Client: Which surface does this nanobody cover on its target, a putative glutathione-dependent formaldehyde-activating enzyme from Actinomycetes?

The target sequence is: MSTTDTPSSSSPSLSASPRTRTRTGHCLCGSISYRFDAEPVATVVCHCGHCQRHTGSAFSVNVLVPRHSLHVEGTPKTVQTTGVENGNLRDRQFCGDCGTPIFTVLHEQPDLVIVKAGTLDDRTGIEPSAEVWRRRAQDWIAPAAHRPLFEGDLT

The starting nanobody is: QVQLQESGGGLVQAGGSLRLSCTTSGFTLSILKESWFRQAPGEEREFVGAIFVLSGVTYYADSVKGRFTISRDNAKNTFYLQMNSLKTEDTAVYYCAAADWRAPLGYEPEDFNYWGQGTQVTVSS

Consultant: It covers a largely hydrophobic patch of strands, the neighboring loops and stretches near both termini. All structures and binding outcomes here are predictions from modeled interfaces, not measurements. Numbering runs sequentially along each chain, without an antibody scheme.

Client: For the first trial, assess whether Y107F in CDR3 damages binding.

Consultant: It doesn't; predicted binding improves, and this becomes the baseline. The tyrosine rests on target Leu14, while phenylalanine also reaches target Pro12, as framework Phe47 now does. Removing the hydroxyl plausibly suits these nonpolar neighbors.

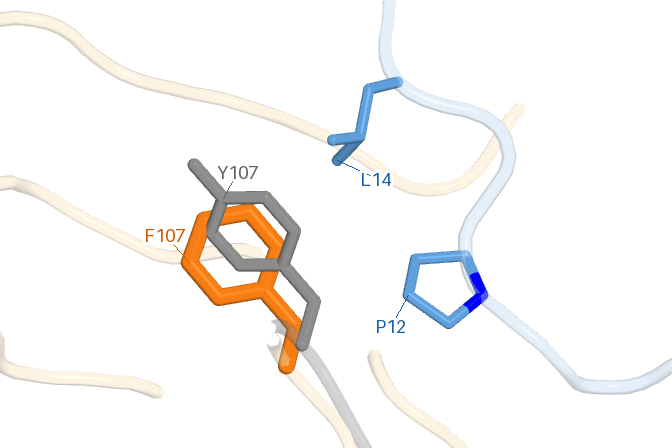
Y107F beside target Pro12 and Leu14, with the old side chain gray, the new one orange and target residues blue. Throughout, dashed lines are the polar contacts of just the one model drawn; the text counts only contacts that most of the models share.

Client: Verdict on L29R in CDR1?

Consultant: Neutral in the prediction, so the baseline stays. Leucine's packing against target Thr155 gives way to a hydrogen bond with that residue's backbone, apparently an even trade.

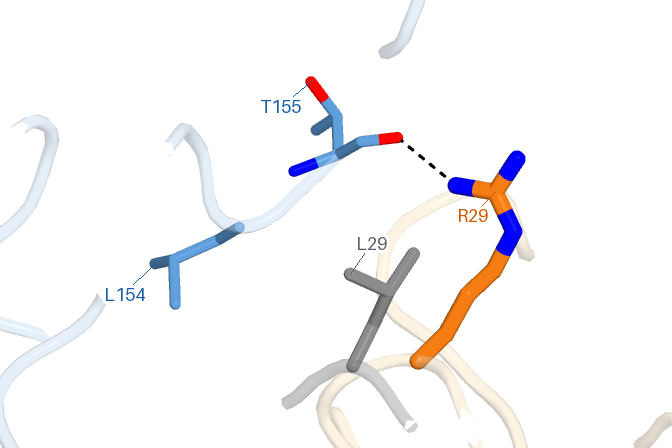
L29R with target Leu154 and Thr155.

Client: Does binding get worse or better with S30G/W101F/R102G?

Consultant: Worse, the model suggests, so these are dropped. In CDR1, Gly30 exchanges contact with target Phe150 for a backbone hydrogen bond to Leu154. In CDR3, Trp101 spans target Val41, Ala42, Leu64, Leu112, Leu154 and Thr155; phenylalanine keeps only Leu154 and the backbone bond to Gln109. Binder Gly102 largely loses arginine's contact with target Thr155. Smaller side chains may leave the patch underfilled, though no mutation is isolated.

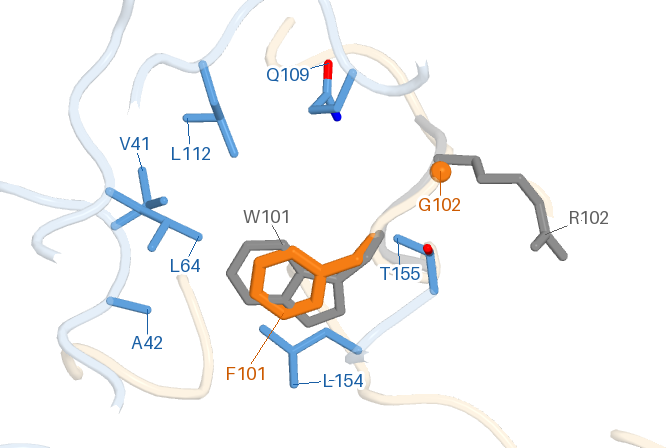
W101F and R102G amid target residues including Val41, Leu64, Leu112 and Thr155.

Client: Assess whether K33R/R102K/N113D damages binding.

Consultant: It does; predicted binding suffers, and the baseline stands. Binder positions 33 and 113 make no lasting contact before or after, while position 102 moves from target Thr155 to Glu108. The pose shifts: binder Trp101 gains target Glu108, Gln109 and a bond to the Leu154 backbone but leaves Val41 and Ala42, and binder Leu54 leaves target Leu154. The polar gains may not repay the lost hydrophobic packing.

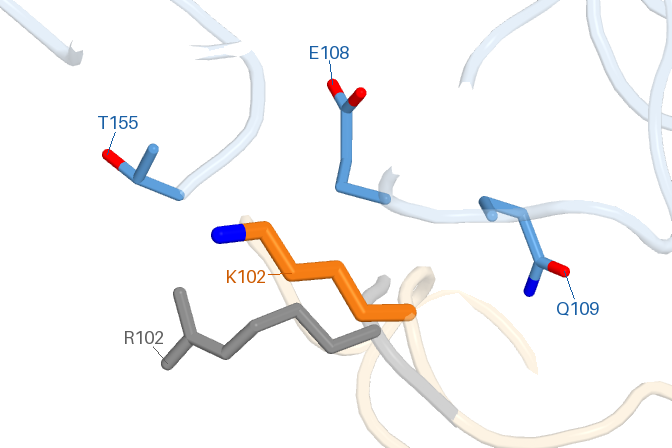
R102K near target Glu108, Gln109 and Thr155.

Client: Verdict on L105M in CDR3?

Consultant: Strongly detrimental, by prediction, so leucine stays. Both side chains touch target Asp111 and Leu112, and the backbone bond to Asp111 survives. Methionine, however, gives up target Val41 and Pro66 for Leu14. Branched leucine probably fits this spot better than a flexible, linear chain.

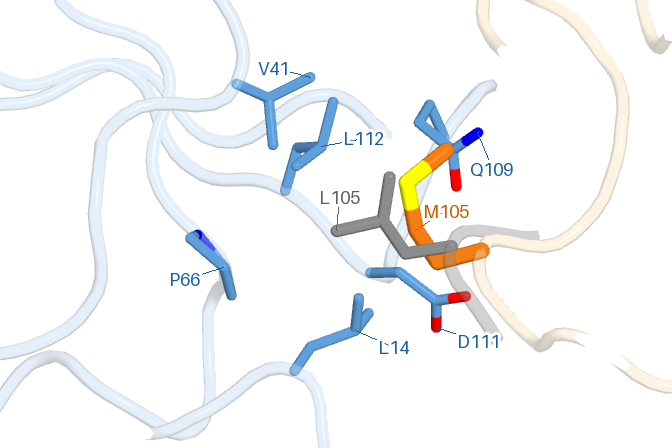
L105M among target Leu14, Val41, Pro66, Gln109, Asp111 and Leu112.

Client: Is Y59W/W101L/P104D/L105M worse or better?

Consultant: Far worse, most likely, and it is discarded. No reliable binding arrangement emerges, so only the old contacts offer clues. The mutations enlarge CDR2's Tyr59 against target Leu14, shrink the binder's widely contacting Trp101 and repeat the unfavorable methionine. They also replace a rigid proline with a negative charge near target Asp111. Any could contribute.

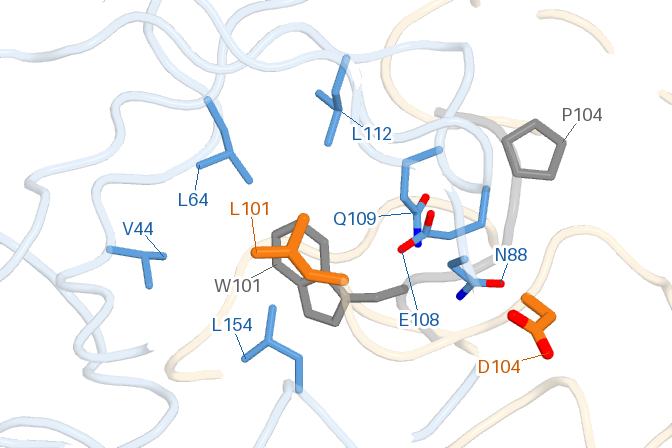
W101L and P104D with target residues including Leu64, Glu108, Gln109 and Leu112.

Client: Assess whether P109T in CDR3 damages binding.

Consultant: It doesn't; predicted binding is stable, and the baseline keeps proline. Neither side chain touches the target consistently.

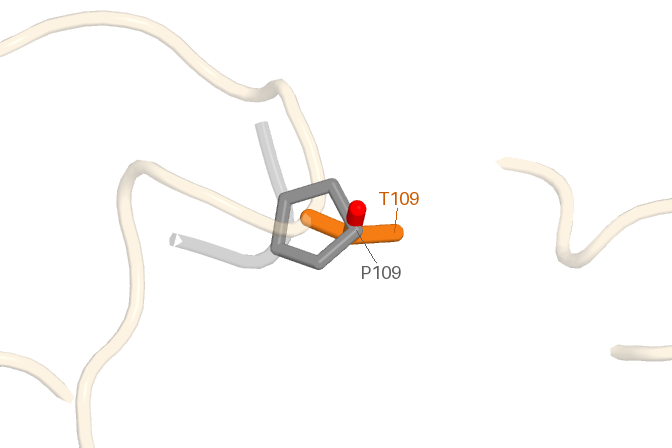
P109T, with no target residue close enough to draw.

Client: Verdict on S30I/S55Y/Y59I?

Consultant: Very detrimental in the model, which cannot place this variant reliably; the baseline holds. Beforehand, binder Ser30 touches target Phe150, binder Ser55 hydrogen-bonds to the target's Val41 backbone, and binder Tyr59 lies on target Leu14. Tyrosine may be too bulky to replace that serine in CDR2, but the isoleucines could matter too.

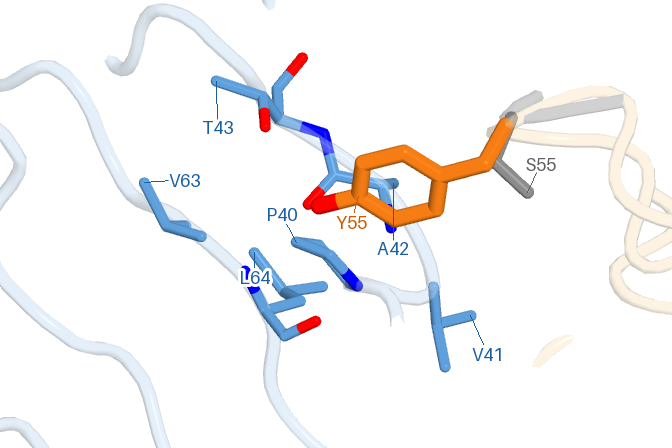
S55Y laid onto the baseline pose, near target residues including Pro40, Val41 and Ala42.

Client: Can you tell me whether L29R/L32F/A99S/W101F binds worse or better?

Consultant: Better, as predicted, making it the new baseline. In CDR1, Leu32 only grazes the target, whereas Phe32 lies against its Val41, Ala42, Leu112 and Leu154. Binder Phe101 relinquishes target Val41 and Ala42 but retains tryptophan's other contacts. Binder Arg29 bonds to the target's Leu149 backbone, position 99 stays out of contact, and binder Leu105 loses target Pro66. Phe32 may fill space the tryptophan vacates, which would explain W101F appearing in both a worse and a better design. Still, the credit belongs to the whole set.

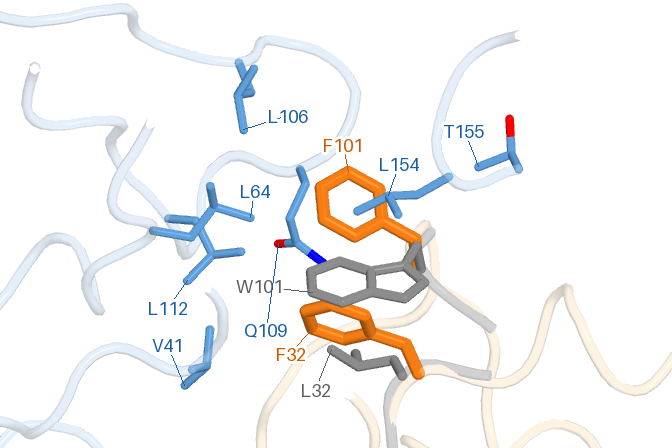
W101F and L32F with target residues including Val41, Leu64, Leu112 and Leu154.

Client: Assess whether S30G alone damages binding.

Consultant: It doesn't; computed binding holds steady, and serine stays. Either residue merely brushes target Leu154.

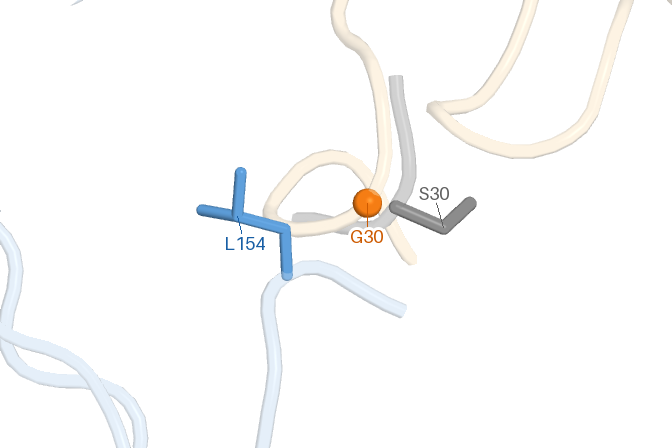
S30G beside target Leu154.

Client: Verdict on D100Y/R102G/F112P, all in CDR3?

Consultant: Beneficial, the prediction says, and all three join the baseline. Binder positions 100 and 112 have no persistent target contact either way. Glycine gives up arginine's hydrogen bond to target Asn88 and its packing on Thr155; binder Leu54 and Phe101 lose target Leu154 and Thr155, respectively. Meanwhile, binder Tyr59 and Asp62 gain hydrogen bonds to the target backbone at Leu14 and Ser10. A reshaped loop might seat the nanobody better against that N-terminal stretch, though the trial cannot separate the mutations.

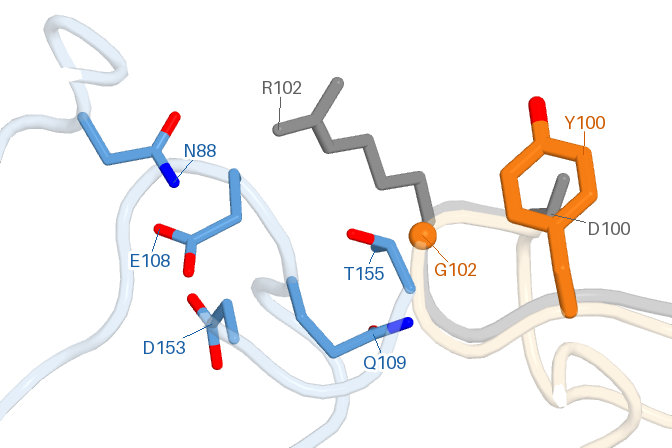
R102G and D100Y with target Asn88, Glu108, Gln109, Asp153 and Thr155.

Client: On this baseline, is P109T worse or better?

Consultant: Much worse, by prediction, with no dependable pose, so proline stays. It has no regular target contact, so contacts don't explain this. Since the same mutation is neutral earlier, the altered CDR3 may depend more on proline's rigidity.

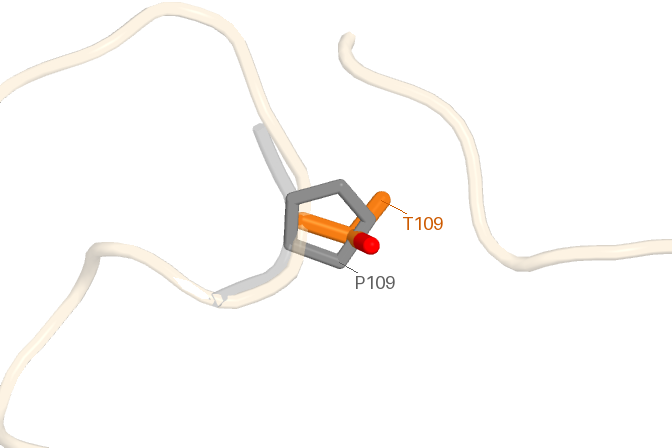
P109T laid onto the baseline pose, with no target residue near enough to draw.

Client: Assess whether R29L/F32L/G102K/F107Y damages binding.

Consultant: It does; predicted binding suffers badly, no credible complex forms in the model, and the baseline remains. Three mutations restore starting residues, removing the arginine bonded to target Leu149, the ring on the hydrophobic patch and the phenylalanine against target Pro12 and Leu14. Lysine adds bulk and charge where glycine skims target Glu108 and Gln109. Their separate costs are unknown.

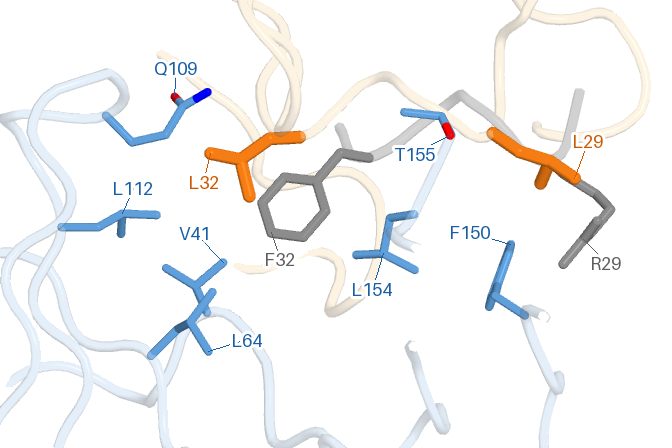
F32L and R29L with target residues including Val41, Leu112, Phe150 and Leu154.

Client: Verdict on S30G in the current baseline?

Consultant: Severely detrimental in the model, so it is rejected. Neither residue holds a target contact, yet hydrogen bonds vanish from binder Arg29, Leu54 and Asp62 to target Leu149, Ser129 and Ser10, respectively. Glycine may loosen CDR1 in a way the previous baseline tolerates and this one cannot.

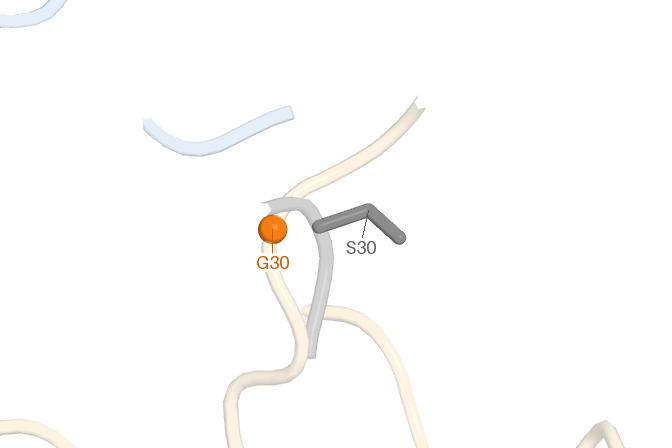
S30G, with no target residue within drawing range.

Client: Does F27T/F52W/G102K/F107T make binding worse or better?

Consultant: Far worse is the expectation, with no trustworthy pose, and it is set aside. In the baseline, CDR2's Phe52 touches target Leu14 and Val41, where tryptophan may crowd. Binder Thr107 lacks the ring that covers target Pro12 and Leu14. Binder Phe27 has no stable contact and Gly102 very little, but changing them could alter the loops.

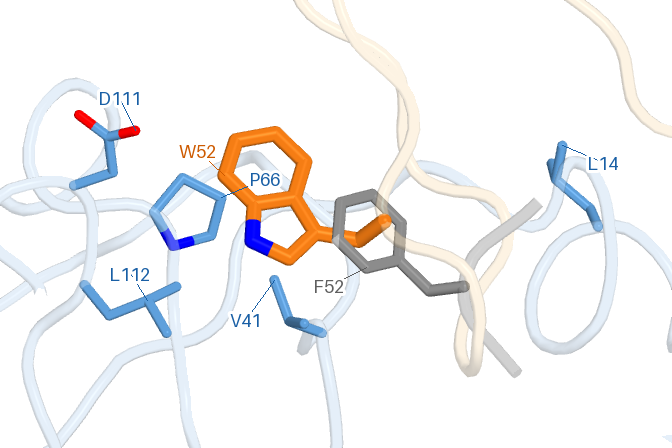
F52W among target Leu14, Val41, Pro66, Asp111 and Leu112.

Client: Which design comes out best overall?

Consultant: The one carrying L29R/L32F/A99S/D100Y/W101F/R102G/Y107F/F112P, which has a confidently modeled interface and is predicted to bind far better than the start.

Its sequence is: QVQLQESGGGLVQAGGSLRLSCTTSGFTRSIFKESWFRQAPGEEREFVGAIFVLSGVTYYADSVKGRFTISRDNAKNTFYLQMNSLKTEDTAVYYCAASYFGAPLGFEPEDPNYWGQGTQVTVSS

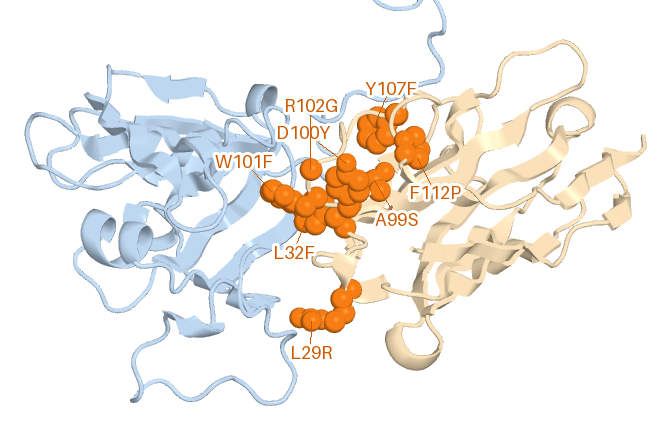
The whole final complex, with the target pale blue, the binder pale orange and side chains that differ from the start as orange spheres.

Client: What does this target want from a binder?

Consultant: The predictions favor well-fitted hydrophobic side chains: binder Phe32, Phe101 and Leu105 over the target's Val41, Ala42, Leu64, Leu112 and Leu154 patch, and binder Phe47, Phe52, Tyr59 and Phe107 around target Pro12 and Leu14. They also favor hydrogen bonds to the target backbone from binder Arg29, Ser55 and Tyr59, alongside bonds made by the binder's own backbone at positions 54, 62, 101, 103 and 105.

They disfavor methionine at binder position 105, along with combinations that enlarge 52 or 55, or shrink 101 without a ring at 32. They also favor keeping binder Ser30 and Pro109: residues with no direct contact can become important once the loops change.